# Shaping a minibinder for a TonB C-terminal domain

The target is a TonB C-terminal domain-containing protein from Flavobacteriales, possibly one domain of a larger protein. Its site is the face of several strands and the loops beside them, mixing aromatic, aliphatic and charged side chains.

Target sequence: MKIFIKLFILISFASCNSNNSFELCAGNTHPYYHPILKYKGGFYEIKKYFYKNYRTSHGANNSGIIRIQFQVNCLGESGNYDIETYNLEYDDSVIDRKIMKQLVDLTKELTGWIPANNEEGNAVNSHKFFAFKIIDGQLKDILPK

Starting binder, 69 residues in three helices: MSEIEKRLQKMVEEIEREIEDVEQGRKKEVEVDYSDEEMEMALMFLFTQPHISEAQKKVIKYLLRVLFE

In silico complex, binder last:
């Protein structure tokens, strides 16, 4: 009886490690180009990654613009994802959930962020975005270019 | 206000004036020298502001499409 109680407590401690969440560092959050946020191998490596790993989606609502805005903290971790979807004319529209989930998951899997530094040499938080143009389920273009 | 925030504010104000001039027919196109990152950020910010008219929003949507080529 007492042995089961101690084992249960140990399992509870292991579960507590899964509660780590994204947190901003102290200070303001800057646009990623002032100060400059970087990525290992350059930002064009991110575009190659998306084109390589994105899979064409067939079905309804498979054309439009998906904008993913997020933050990168002073540790190079990303979080606070905000997704907006539009048709190709930038009117509000519904996009296939499989496309949105795929692009969000791929964005979350980017681990090569190099935080921006302020003038004092301290790493800072950055805002970042991608805008994806999807036509007939195919990834056609990514902003920023 | 930091220097970065001042620069961003001036950029957004300039782009808004250019959009108004195009919407009113005083200019044929927006004439600014900002990166596509700066333009997308400013256009999306303006697009969401309550003072931006539907006519101005049409100009903004066109400019966003042009960023893709």

Every structure and outcome here is computed, and nothing is measured in a laboratory. Each trial makes one or more replacements in the incumbent, the best binder so far. Replaced residues always belong to the binder.

## The strand face

Binder M44, in helix 2, rests against target R67 and Y86. Is M44W a gain-of-affinity replacement?

Result: No, it greatly reduces predicted affinity. Tryptophan also reaches target I65, Y90, F129 and A131, but the binder shifts and rearranges its contacts with the target's H30–Y33 loop. The bulky ring may gain its neighbours at the expense of the overall fit.

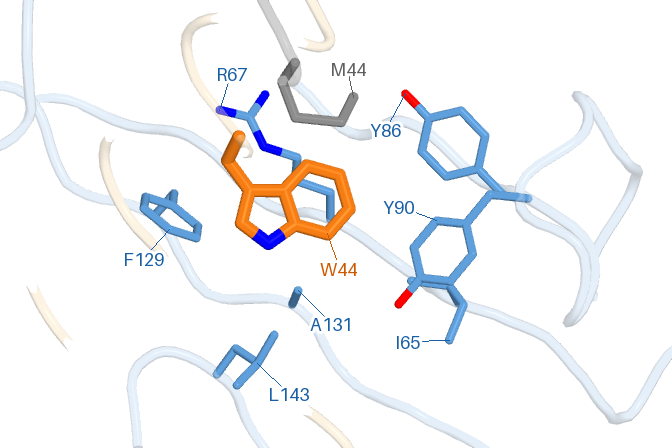
M44W near target R67, Y86 and F129, with the old side chain gray, the new one orange and target residues blue. In every panel, a dashed line is a polar contact in that particular model; the text goes by what most predictions agree on, which may be fewer bonds.

Binder R7, in helix 1, hydrogen-bonds to target H34, M44 touches target R67 and Y86, and L67, in helix 3, meets target L143. Is R7N/M44Q/L67I a good or bad idea for binding?

Result: A bad idea; predicted binding drops steeply. In a shifted pose, Q44 hydrogen-bonds to target R67 and Y90, while N7 and I67 have no lasting contact. Those losses may outweigh the new bonds.

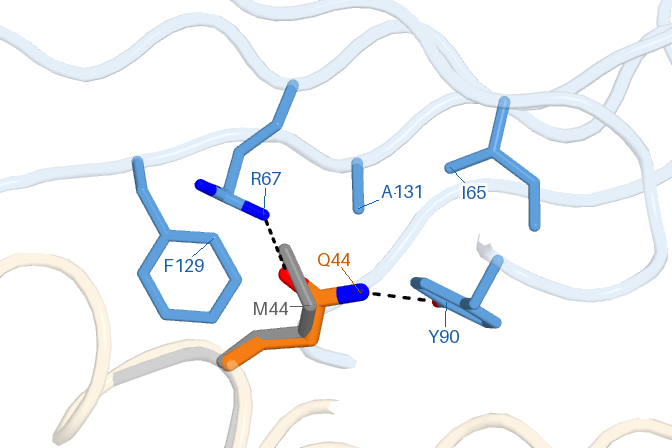
M44Q near target R67, Y90 and F129, with the old binder overlaid on the new pose.

Binder L67 lies against target L143. Is L67I alone an improvement over the incumbent?

Result: No, it is predicted to be a large step backward. Isoleucine still touches target L143, but the binder moves, and its E37 and E38 lose target Y32 and Y33, respectively. Branching near the backbone probably suits this helical position poorly.

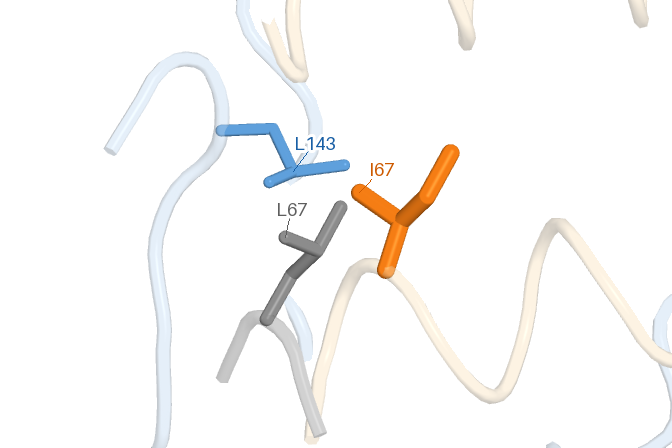
L67I beside target L143.

Binder F68, at the end of helix 3, nestles among target I65, Y90, A131, K133, D141 and L143, and its backbone hydrogen-bonds to target K145. Is F68K affinity-enhancing, affinity-reducing or affinity-neutral?

Result: Strongly affinity-reducing in the prediction, with no reliable placement of the binder. A flexible, charged lysine is probably a poor substitute for a ring in this largely nonpolar patch.

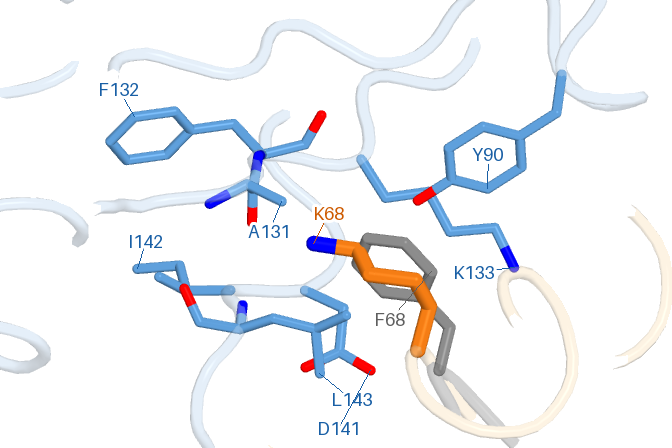
F68K overlaid on the earlier pose, near target Y90, K133 and L143.

In helix 2, binder D36 touches target P144 and hydrogen-bonds to the target K145 backbone, while E40 meets target F129 and forms a salt bridge with target R67. The binder's terminal E69 has no steady partner. Does D36V/E40Q/E69Q bring a gain of affinity?

Result: No, predicted affinity falls sharply, and the binding arrangement is uncertain. Losing the salt bridge could contribute, but this trial cannot separate the replacements.

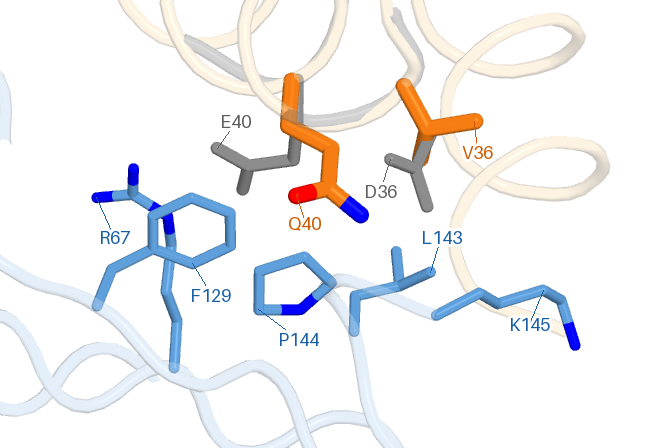
E40Q and D36V overlaid on the earlier pose, near target R67, P144 and K145.

Binder F68 spans the patch from target Y90 to D141. Is F68I a good or bad idea for binding?

Result: A bad idea; predicted binding drops. Isoleucine keeps target I65, A131, K133 and L143 but loses Y90 and D141. A smaller hydrophobic side chain seems to do only part of the ring's job.

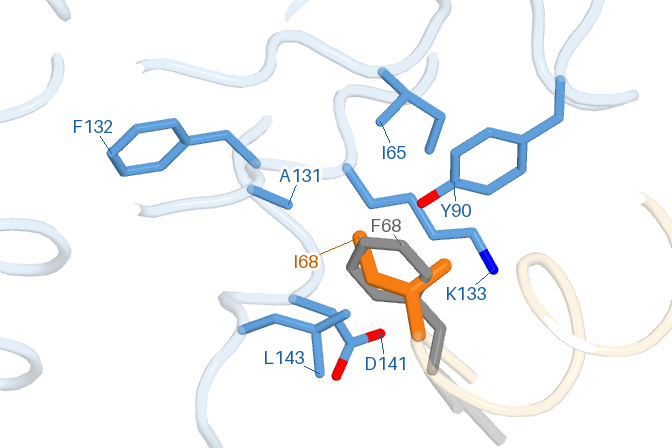
F68I among target I65, Y90, A131 and L143.

## The flanking loops

Binder R65, in helix 3, lies along target E89 and Y90. Is R65L an improvement over the incumbent?

Result: No, the prediction is a long step backward. Leucine retains target Y90 but loses E89, suggesting that arginine's reach and positive charge suit this acidic loop.

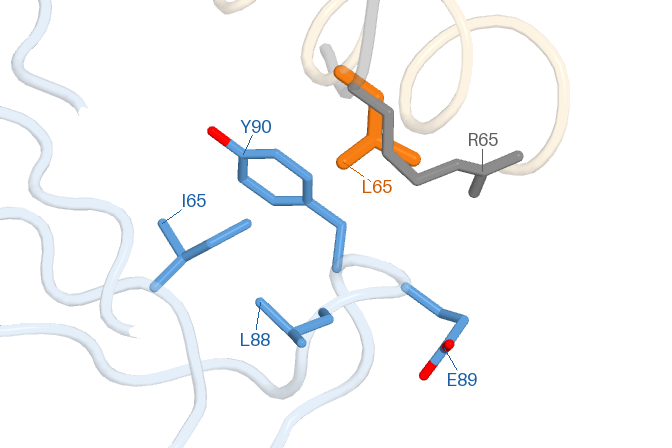
R65L beside target E89 and Y90.

Binder E37, in helix 2, touches target Y32, Y33 and P144. Does E37D enhance affinity, reduce it or leave it unchanged?

Result: It reduces predicted affinity. Aspartate gains a salt bridge with target K128 but loses target Y32, which binder M41 picks up as the pose shifts. Since the charge is unchanged, the shorter reach is the likely cost.

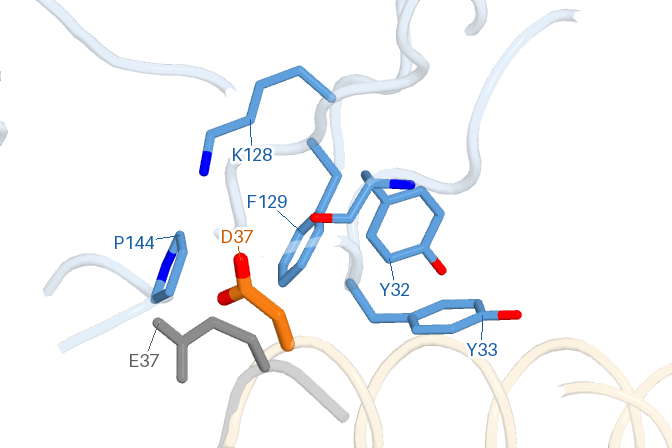
E37D near target Y32, Y33, K128 and P144.

The ring of binder F68 touches target loop residue Y90 as well as the nearby strands. Is F68Y a gain-of-affinity replacement?

Result: Yes, predicted affinity improves, and this variant becomes the incumbent. Tyrosine loses target A131, keeps the other neighbours and adds a hydrogen bond to target Y90. In this pose, its hydroxyl appears to have a well-placed partner.

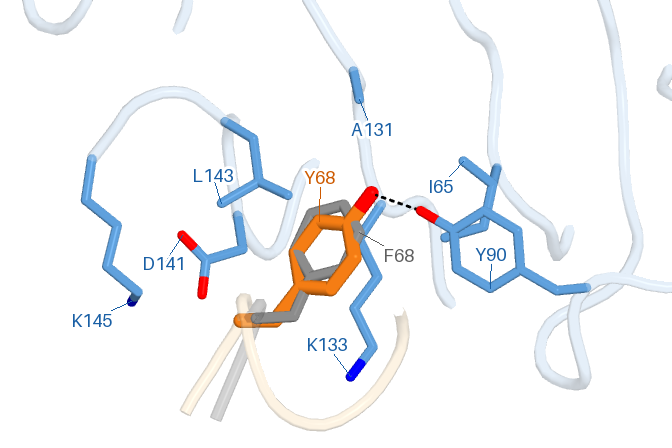
F68Y among target I65, Y90, K133 and L143.

## Along helices 2 and 3

Binder T48, in helix 2, makes no consistent contact with the target. Is T48L a good or bad idea for binding?

Result: A bad idea; expected binding drops severely, and no dependable pose emerges. The contacts do not explain why.

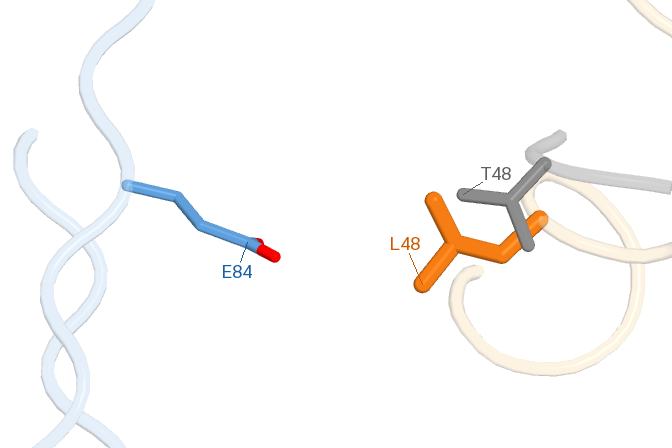
T48L with target E84.

Binder E40 touches target F129 and pairs its charge with target R67. Is E40Q alone an improvement over the incumbent?

Result: No, it is a major predicted setback, leaving the binder's position unresolved. Glutamine is similar in size but neutral, so the negative charge probably matters.

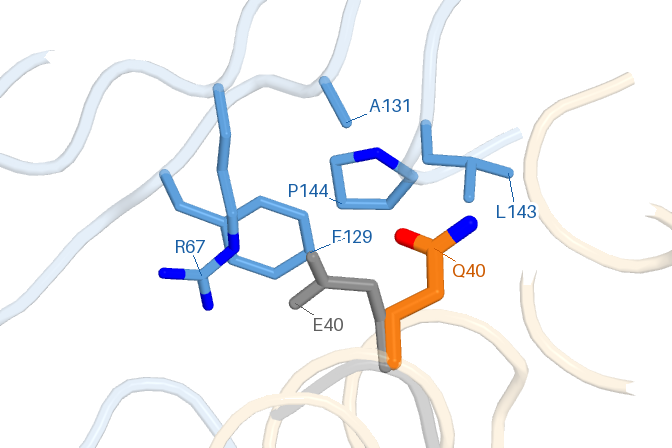
E40Q overlaid on the earlier pose, near target R67 and F129.

In helix 3, binder L64 leans on target Y90, and R65 touches target Y90 and now forms a salt bridge with target E89. Binder E69 only grazes target K145. Is L64W/R65K/E69F affinity-enhancing, affinity-reducing or affinity-neutral?

Result: Strongly affinity-reducing, as modelled. The binder adopts a different pose, with W64 against target I65, Y90 and L143, F69 against target L88 and E89, and K65 disengaged. The added rings may draw it into a poorer arrangement, though no single replacement can be blamed.

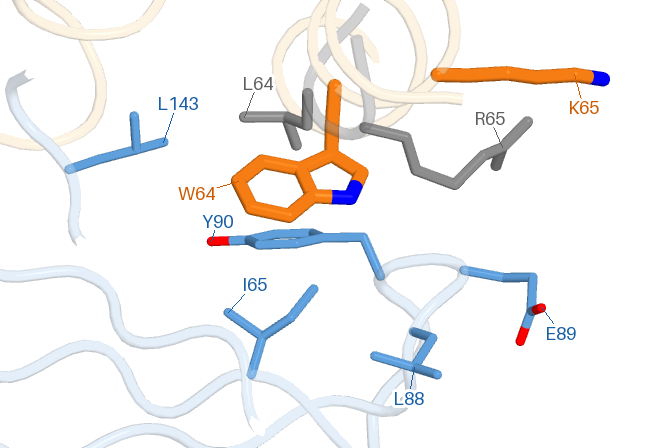
L64W and R65K near target I65, E89 and Y90.

Binder M41, in helix 2, now touches target F129, while L64 meets target Y90 and L67 meets target L143. Does M41Q/L64V/L67R bring a gain of affinity?

Result: No, computed affinity is far lower, and no convincing complex emerges. Shortening one hydrophobic side chain and making the others polar plausibly erodes the nonpolar interface, though their separate effects are unknown.

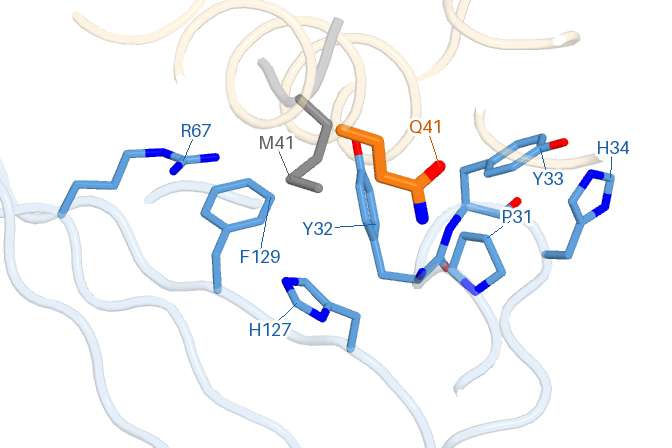
M41Q overlaid on the earlier pose, near target Y32, Y33 and F129.

Binder R65 rests on target Y90 and holds its salt bridge with target E89. Is R65E a good or bad idea for binding?

Result: A bad idea; predicted binding plunges, and the binder cannot be placed with confidence. Reversing the charge likely turns attraction to target E89 into repulsion.

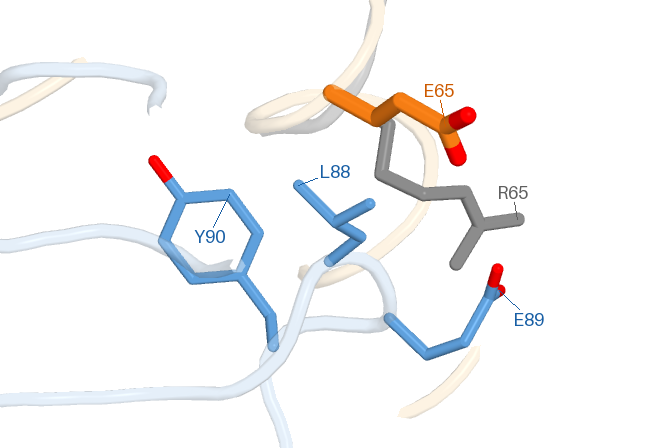
R65E overlaid on the earlier pose, beside target L88, E89 and Y90.

## Helix 1 and the target's C-terminal tail

Binder E14, in helix 1, has no steady target contact, and D36 touches target P144 and hydrogen-bonds to the target K145 backbone. Binder Y68 occupies the patch around target I65 and L143, hydrogen-bonded to target Y90. Is E14H/D36V/Y68F an improvement over the incumbent?

Result: Yes, it is a predicted improvement and becomes the incumbent. H14 has no lasting partner, V36 touches target K145, and F68 adds target A131 and F132, its backbone now bonding to target K133. As the pose shifts, binder E40 engages target P144 and the K145 backbone, binder L43 meets target F129, and binder E37 loses its salt bridge with target K128.

Because Y68F restores the starting residue, the advantage over the start belongs to E14H/D36V as a pair. Removing the aspartate may free the target's tail for E40, but neither replacement is tested alone.

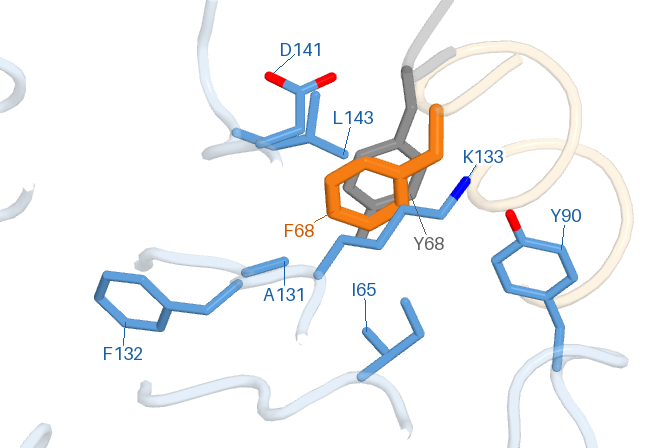
Y68F among target Y90, A131, F132 and K133.

Binder E40 now lies against target P144 and hydrogen-bonds to the target K145 backbone. In this setting, does E40Q enhance affinity, reduce it or leave it unchanged?

Result: It greatly reduces predicted affinity. Glutamine keeps target P144 but loses the hydrogen bond. Binder V36 and L67 also release target K145, and F68 loses target Y90. The carboxylate appears to help hold the tail against the binder.

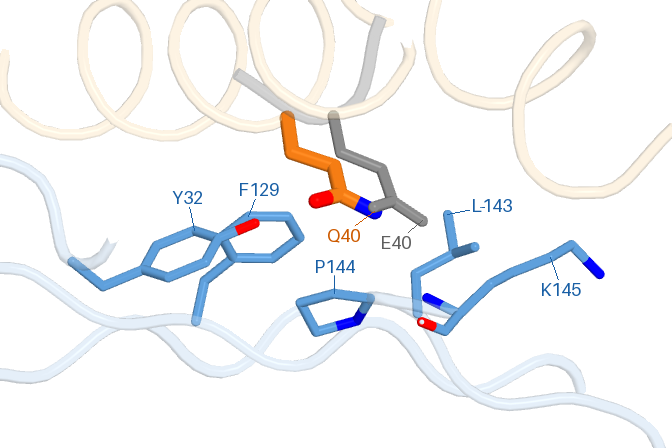
E40Q near target P144 and K145.

Binder F68 now contacts target I65, Y90, A131, F132, K133, D141 and L143. Is F68Y a gain-of-affinity replacement in this incumbent?

Result: No, predicted affinity falls steeply, with no trustworthy pose. The same replacement helps the starting design, so its effect depends on the rest of the binder. The shifted arrangement may leave the hydroxyl without room or a partner.

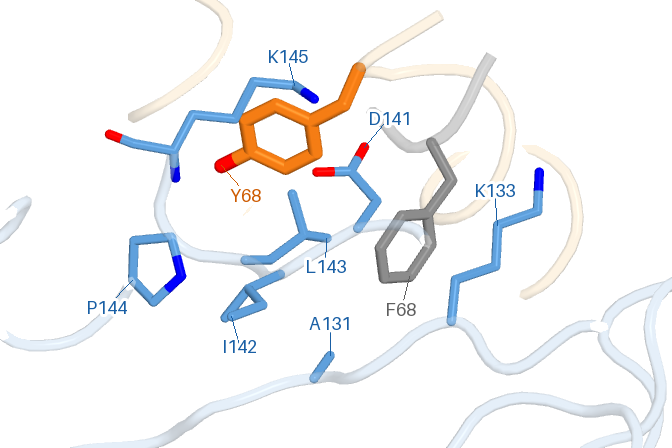
F68Y overlaid on the earlier pose, near target A131, K133, D141 and L143.

Binder I4, early in helix 1, sits against target Y33 and H34. Is I4P a good or bad idea for binding?

Result: A bad idea; modelled binding drops sharply. Proline touches target H30 instead, and the binder shifts so that its V36 and E40 lose the target's tail. Proline lacks a backbone hydrogen-bond donor and may distort the helix as well as removing isoleucine's packing.

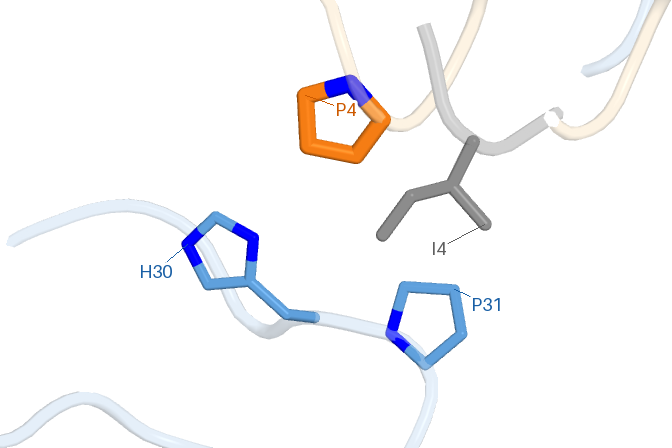
I4P near target H30 and P31, with the old binder overlaid on the new pose.

Binder S2, ahead of helix 1, has no regular partner, and E40 holds target P144 and K145. Binder M44 is now surrounded by target P31, Y32, Y33, Q69, H127, K128 and F129. Is S2T/E40Q/M44L an improvement over the incumbent?

Result: No, it is predicted to be far worse, and its pose is unsettled. E40Q is very damaging alone and could account for this, so little can be inferred about S2T or M44L.

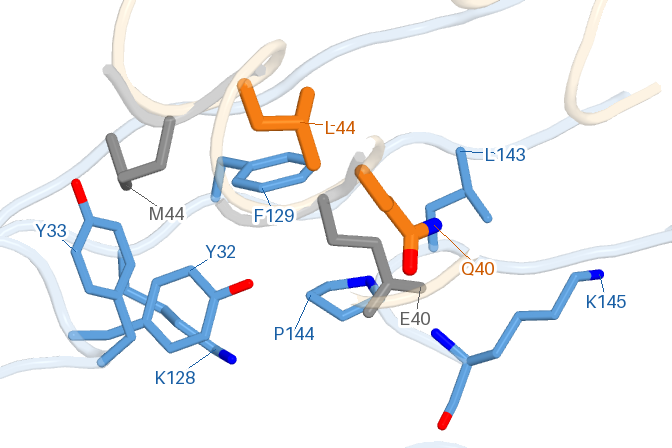
M44L and E40Q overlaid on the earlier pose, near target Y33, F129, P144 and K145.

## The whole interface

The best design overall is the starting binder with E14H/D36V, position 68 having returned to phenylalanine. It is predicted to bind far better than the start, with a confidently modelled interface.

Final sequence: MSEIEKRLQKMVEHIEREIEDVEQGRKKEVEVDYSVEEMEMALMFLFTQPHISEAQKKVIKYLLRVLFE

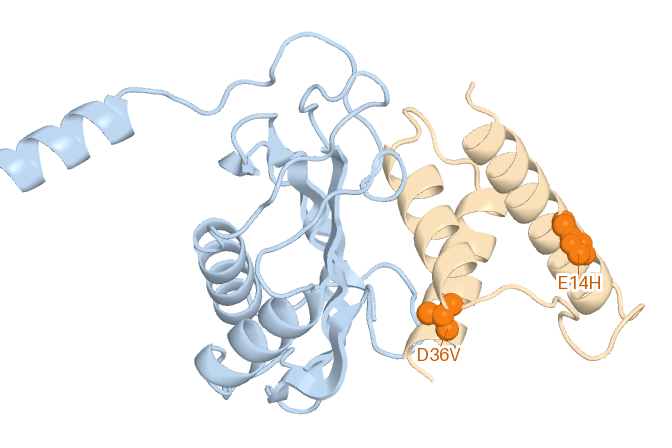
The final complex, with the target pale blue, the binder pale orange and the E14H and D36V side chains as orange spheres.

What does this target want from a binder? On helix 3, the predictions favor an aromatic ring at position 68, against target I65, Y90, A131 and L143. Phenylalanine suits the final arrangement, whereas tyrosine helps only in the starting background. They also favor leucine at 67 against target L143 and arginine at 65 beside the target's E89–Y90 loop. Binder L64 touches target Y86 and Y90, and K61 pairs with target D91, though neither is tested alone.

On helix 2, the predictions favor glutamate at 40, whether it faces target R67 or the tail, and valine at 36 together with histidine at 14 in helix 1. A flexible methionine at 44 fits between the target's Y33 loop and F129. Binder L43 and F47 also cover target F129, while I4, L8 and M41 gather around target Y33.

The predictions argue against neutralising position 40, placing leucine or an acid at 65, giving up the ring at 68 and shortening E37. They also disfavor tryptophan at 44, leucine at 48, isoleucine at 67 and proline at 4. A new contact or salt bridge is no guarantee of better predicted binding when the rest of the interface moves to accommodate it.